# A minibinder against a CheY-like receiver domain

The target was a response regulator receiver domain protein (CheY-like receiver) from Phenylobacterium.

Target sequence: MSPPLAEVPQLIAVIEDDRAVLDALEFALETQGYAVCAFEGGRQALSSGSIDEADCLVIDYAMPDIDGIALLQALRQRGLTCPAIIIASTPTPQCRKGAAALHAQLLEKPLMQDVLGERIRQVLAPR

Starting binder sequence: GEEEEEEIDEEELRRQVEEMAEYLRANYDKMKRNYLRLIARRSSSSSSSSSSSEDDETFRRRFKAYAIAQVLLRYRSGANAKRAKKLLRKLV

Computed backbone of the complex, before any changes:
């Protein structure tokens, strides 16, 4: 049994400082049946209580206010245990080690087709 | 680093952008149907003044923005992204 989209959509938090990218990610995820809470930066996400309800986090690594690994670490310390996906263009060894230490998936740009949606389905699938 | 992605050859960039356009065209109707179902569900609690032409126009606008943002997700360098965005606008 899959839950109907109209009843209880899974909530994806998207954190991305580029407004056009953020809007596009929100649009794509909504058309795949997810609810989305969108944040224009890491500090906005940290100041929000609504991110605590997310079933999955999608975090851009390169943000000017706080990088995505530091953000995820702060969220984990605050008690968020849901799956996390970090998106990075050229991940440094530090980024890779940080993602692994925080048990986050790492997606490297460029993102082709529906790579993000497929990964979200994977991390939300029952194990 | 301050490194930029290498400039992509013009013919290769055109091929990549045409591939993106093909994907977008192939998925347009599916995304539209899903979007319109989502909007109908969200507005079911109020009087349903049917603005289906307005909802279609809103979808088209958001889909265009989504199409252009695919460029920002695909290219690491602002220079290549700008070139690709220009090409995509001619196809969309």
């Amino acid at each position: 049994m899959s839950p109907p989209l109209a009843e209880v959509p899974q909530l994806i938090a998207v954190i991305e400082d580029d407004r056009a990218v953020l809007d596009a990610l929100e649009f794509a995820l909504e058309t795949q049946g997810y609810a989305v809470c969108a944040f224009e930066g890491g500090r906005q996400a940290l100041s929000s209580g609504s991110i605590d309800e997310a079933d999955c986090l999608v975090i851009d690594y390169a943000m000017p206010d706080i990088d995505g690994i530091a953000l995820l670490q702060a969220l984990r310390q605050r008690g968020l245990t849901c799956p996390a996906i970090i998106i990075a263009s050229t991940p440094t060894p530090q980024c890779r080690k940080g993602a692994a230490a925080l048990h986050a998936q790492l997606l490297e740009k460029p993102l082709m087709q529906d790579v993000l949606g497929e990964r979200i389905r994977q991390v939300l699938a029952p194990r | 680093g301050e490194e930029e992605e290498e400039e992509i050859d013009e013919e290769e960039l055109r091929r990549q952008v045409e591939e993106m356009a093909e994907y977008l065209r192939a998925n347009y109707d599916k995304m539209k149907r899903n979007y319109l179902r989502l909007i109908a569900r969200r507005s079911s609690s109020s009087s349903s003044s049917s603005s289906s032409s307005e909802d279609d126009e809103t979808f088209r606008r958001r889909f265009k923005a989504y199409a252009i943002a695919q460029v920002l997700l695909r290219y690491r360098s602002g220079a290549n992204a700008k070139r690709a965005k220009k090409l995509l606008r001619k196809l969309v």

All structures and outcomes here were computed rather than measured, with each substitution's effect inferred from a predicted interface.

## The second helix and the loop beyond it

The first trial changed R to M at position 74, in the binder's second helix, and the variant seemed in prediction to bind about as strongly as the starting design. Both side chains lay against the target's P110 and M112, suggesting that arginine offered this greasy patch its hydrocarbon stem more than its charge. The starting design remained the template, the design on which the next trial was built.

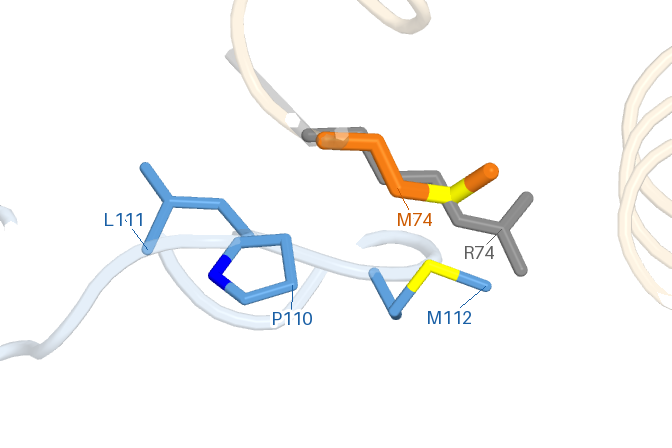
R to M at position 74 beside target P110, L111 and M112, with the old side chain gray, the new one orange and target residues blue. These views use one predicted model apiece and draw its polar contacts as dashes; the text goes by what most predictions agree on, which may be fewer bonds.

With L to K at position 72, in the same helix, predicted binding rose. Leucine had touched the target's V21; lysine kept that contact and added a salt bridge to target D18. A hydrocarbon chain with a charged tip probably suited this pairing of nonpolar and acidic neighbors. Although binder L38 lost touch with target E30, this variant became the template.

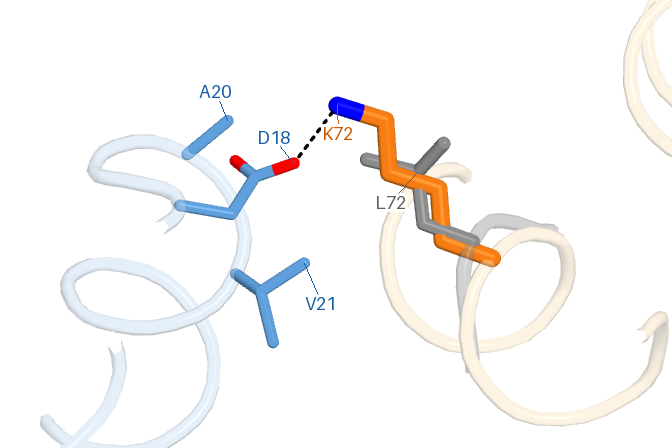
L to K at position 72, with target D18, A20 and V21.

With F to I at position 59 and R to K at position 76, the binder was predicted to underperform the template badly. F59, in the second helix, had rested on the target's F27, and R76, in the following loop, on its S89. The variant had no reliable placement on the target, and the loss could not be assigned to either substitution alone.

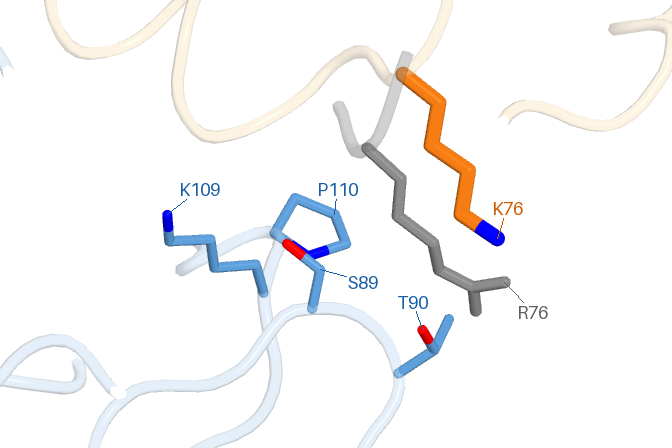
R to K at position 76, with target S89, T90, K109 and P110.

For R to W at position 62, in the second helix, the computed binding outlook was strongly negative. Arginine had lain against the target's F27 while forming a salt bridge with its E30. Tryptophan is bulky and cannot supply that charge, which may be why no convincing complex emerged.

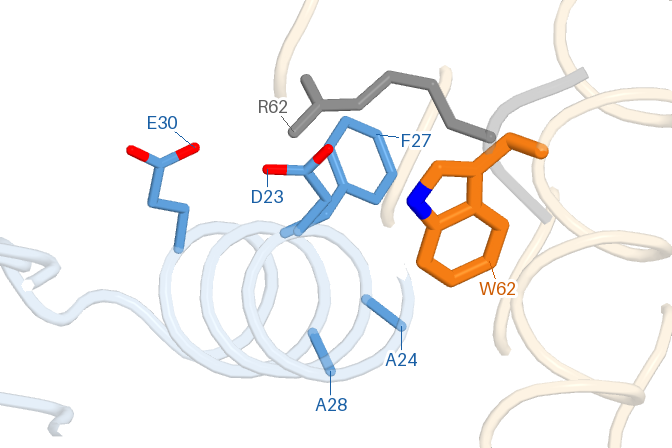
R to W at position 62, with target D23, F27 and E30 among its neighbors.

The variant with K to R at position 72 appeared in the model to bind less strongly than the template. Arginine preserved the salt bridge to target D18 but lost the contact with V21, so positive charge alone was apparently not enough. Lysine stayed.

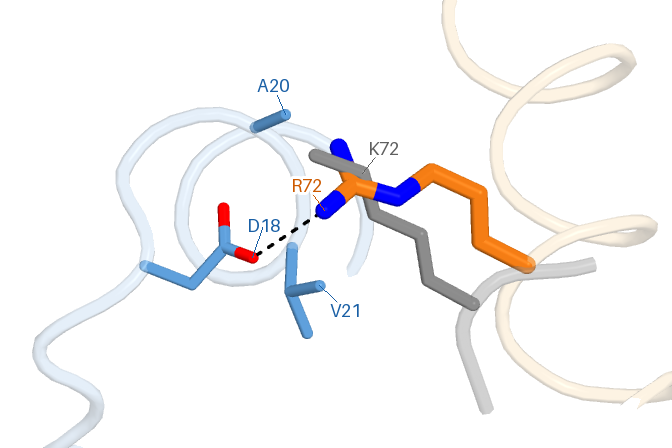
K to R at position 72, with target D18, A20 and V21.

With Y to W at position 66, midway along the second helix, predicted binding stayed level. The larger ring covered the same target residues, A24, F27 and A28, and found no new partner. The template was unchanged.

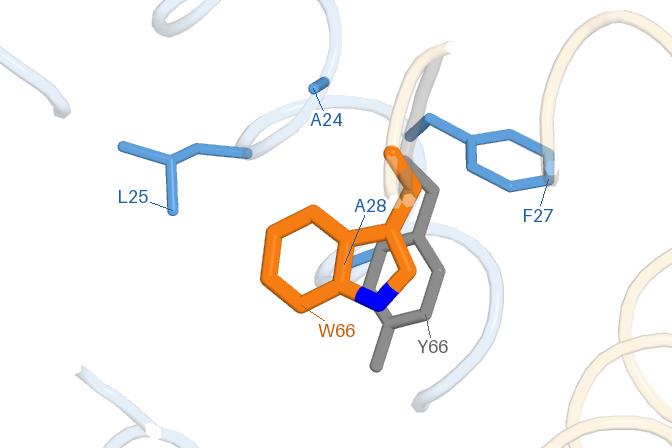
Y to W at position 66, with target A24, L25, F27 and A28.

With R to P at position 62, the modelled binder fell far short of the template. As with tryptophan, it found no dependable position on the target. Proline may have distorted the helix, but both replacements removed a side chain able to engage target F27 and E30 together, the simplest shared explanation.

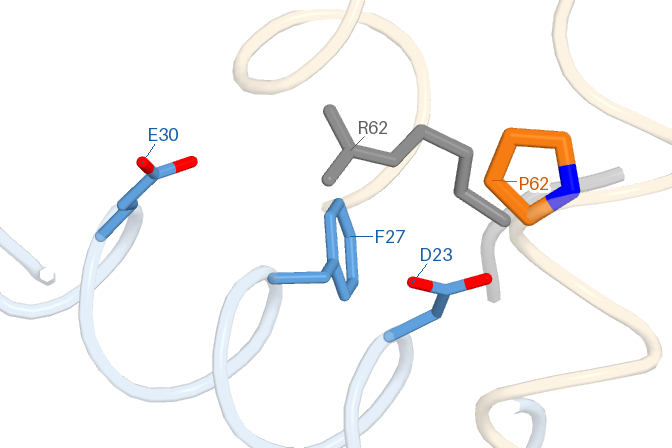
R to P at position 62, with target D23, F27 and E30.

For R to M at position 74, now alongside K72, the predicted outlook was neutral. Methionine again reproduced arginine's contacts with target P110 and M112, and was not carried forward.

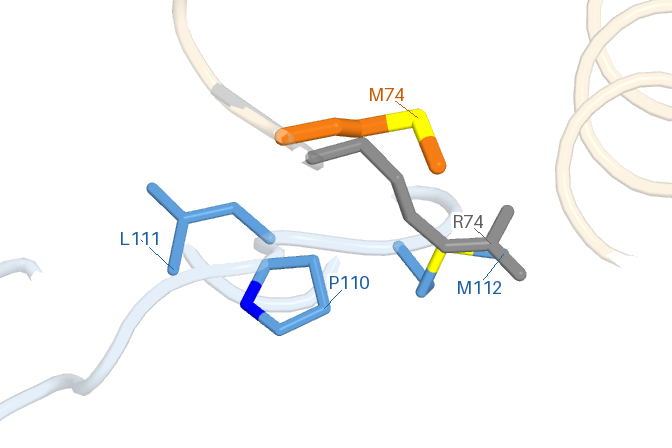
R to M at position 74, with target P110, L111 and M112.

The variant combining E to W at position 3 with K to N at position 72 was predicted to bind less strongly than the template. Neither residue at position 3, in the binder's N-terminal loop, made lasting contact. The short, neutral asparagine gave up both D18 and V21 on the target, and the binder shifted, gaining contacts at target E30 and T31 while R74 left target P110. Losing lysine was a plausible cause, though the substitutions were not separated.

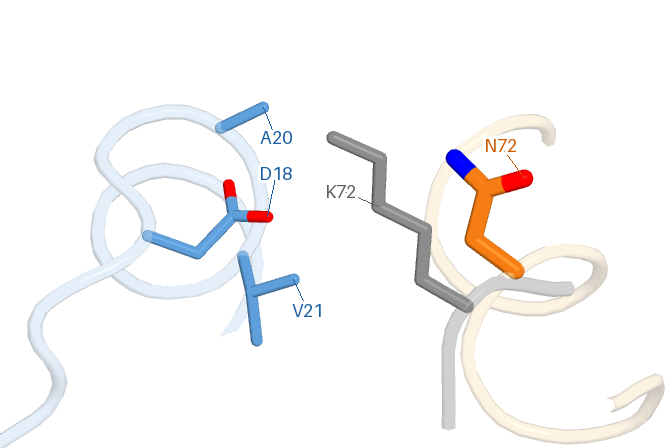
K to N at position 72, with target D18, A20 and V21.

With I to L at position 68, in the second helix, computed binding rose. Neither residue consistently touched the target, so direct contacts did not explain the gain. A salt bridge did appear between binder R42 and target E30, perhaps through subtle repacking of the binder, since leucine suits a helix better than isoleucine. This became the template.

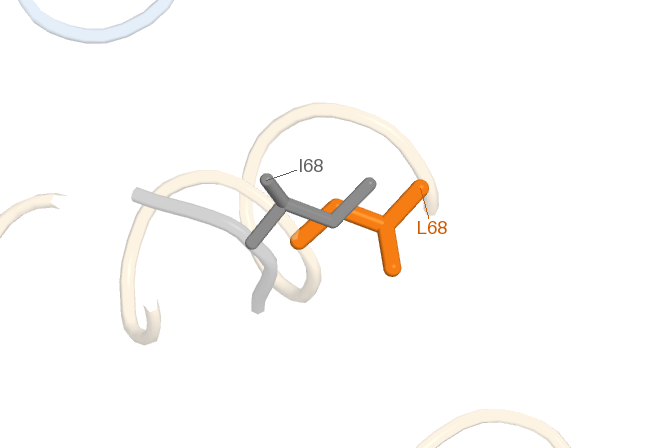
I to L at position 68, with no target residue close enough to be drawn.

With K to L at position 72, the binder was expected to underperform the template. Leucine held on to target V21 but could not pair with D18, and a new contact between binder L73 and target L111 did not make up the difference. Of the residues tried here, only lysine had engaged both D18 and V21, and it was retained.

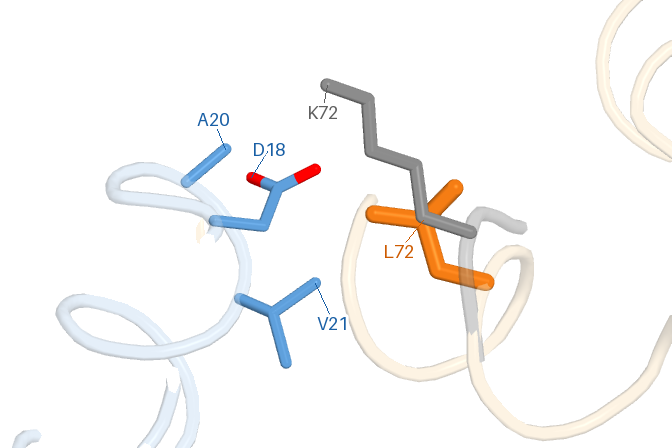
K to L at position 72, with target D18, A20 and V21.

## Both helices and their neighbors

For I to M at position 39 together with R to P at position 76, the predicted outlook was neutral. Position 39, in the first helix, made no persistent contact either way. R76 had hydrogen-bonded to target S89 but also sat near the like-charged K109; proline only grazed S89. Relief of that repulsion may have offset the loss of the hydrogen bond and of binder R42's salt bridge to target E30. Neither substitution was kept.

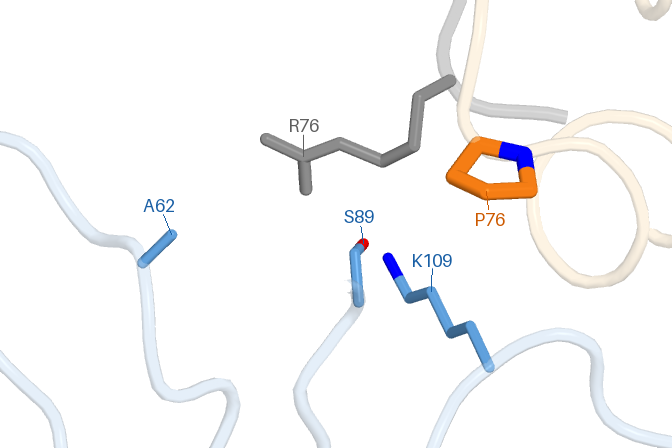
R to P at position 76, with target A62, S89 and K109.

The variant with R to I at position 41 and Y to G at position 66 seemed in prediction to bind more strongly than the template. In the first helix, isoleucine made a nonpolar contact with target P9, where arginine had no stable partner in the template. Glycine gave up tyrosine's contacts with target A24 and A28 and only brushed F27.

The binder also moved: its M31, Y35 and F59 left target F27, while its M31 reached target T31 and its N34 reached Q32 and G33. Removing the ring may have allowed this new seating, but neither substitution was tested alone. Both entered the template.

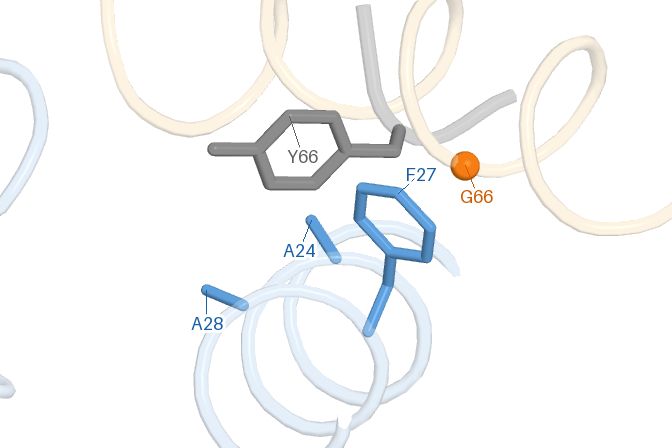
Y to G at position 66, with target A24, F27 and A28.

With Q to Y at position 70, in the second helix, predicted binding fell. Glutamine had hydrogen-bonded to the backbone of target A24. Tyrosine instead touched target A28, M112 and Q113 and bonded to the M112 backbone. Binder K72 regained its salt bridge to target D18, but L73 slid from target A24 to V21. The hold on A24 may have mattered more than the added contacts, and glutamine stayed.

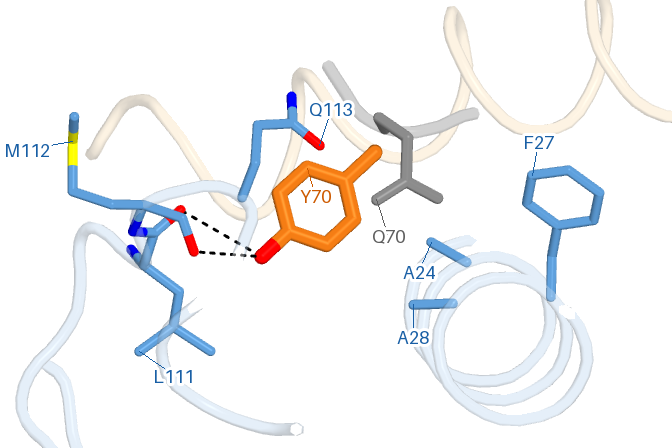
Q to Y at position 70, with target A24, A28, M112 and Q113 among its neighbors.

With R to M at position 74, this time in the reseated binder, the design was predicted to underperform the template. Methionine kept the contact with target M112 and added Q113, which binder M20 also reached, while binder R37 lost its salt bridge to target E7. These changes did not clearly explain the drop, but a substitution that had been neutral on earlier templates was now unfavorable.

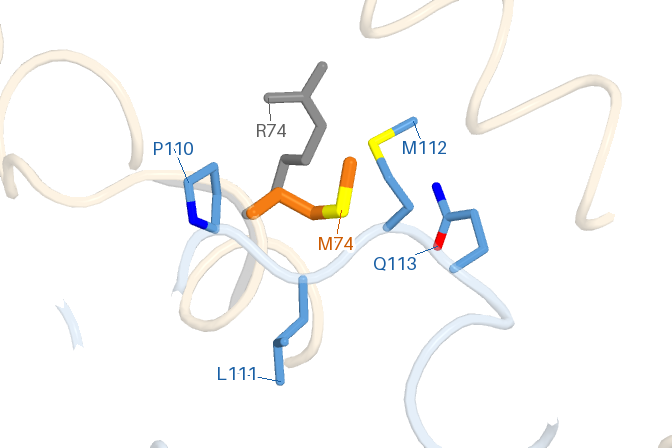
R to M at position 74, with target P110, L111, M112 and Q113.

For Y to W at position 23, in the first helix, the computed outlook was neutral. Both rings lay against target Q113 and D114. Binder M31 regained target F27, and the bridge from binder R37 to target E7 was lost here too, so that loss did not always bring a penalty. Tyrosine was retained.

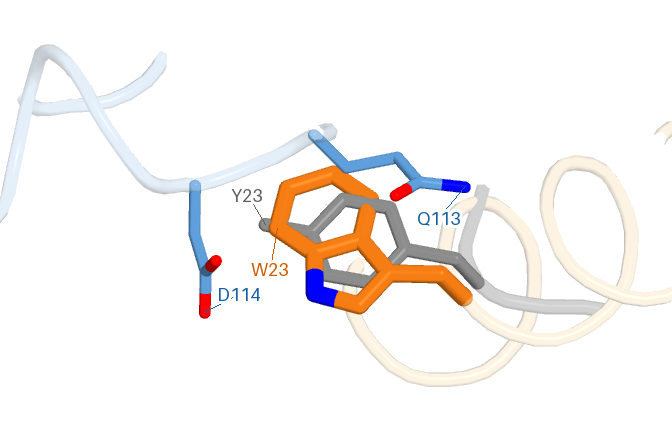
Y to W at position 23, with target Q113 and D114.

## What the target favors

The best design carried L to K at position 72, I to L at position 68, R to I at position 41 and Y to G at position 66. It was predicted to bind far better than the starting design, with a confidently modelled interface.

Final binder sequence: GEEEEEEIDEEELRRQVEEMAEYLRANYDKMKRNYLRLIAIRSSSSSSSSSSSEDDETFRRRFKAGALAQVKLRYRSGANAKRAKKLLRKLV

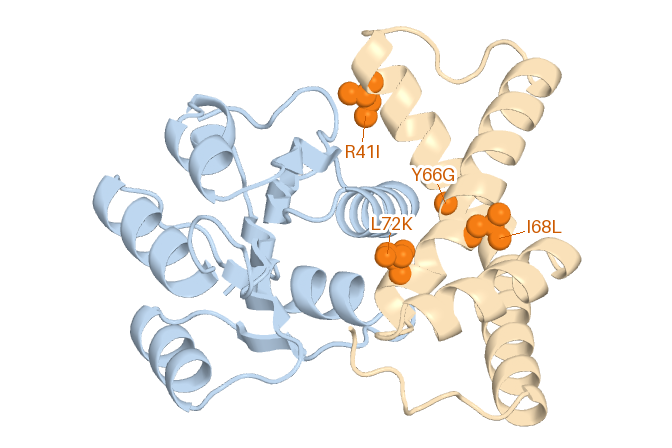
The final complex, with the target pale blue, the binder pale orange and side chains that differ from the start as orange spheres.

The predictions favored a binder that covered the target's A20 to Q32 helix and reached the loops around it. On the binder's second helix, they favored arginine at 62, spanning target F27 and E30; glutamine at 70, bonding to the A24 backbone; leucine at 73, against A24 and L25; and arginine at 74, on M112. Lysine was preferred at 72, although in the final complex it rested on target A20 without the D18 salt bridge. Leucine at 68 apparently helped indirectly.

On the first helix, nonpolar L38 and I41 met target P9, R37 and R42 paired with target E7 and E30, and N34 bonded to the target's T31 backbone. Of these positions, only 41 was varied, with isoleucine favored in combination with glycine at 66. Either aromatic residue tried served at 23.

The predictions argued against tryptophan or proline at 62, leucine or arginine at 72, tyrosine at 70, methionine at 74 in the final seating, and the pairing of isoleucine at 59 with lysine at 76. Larger rings at 23 and 66 brought no predicted gain.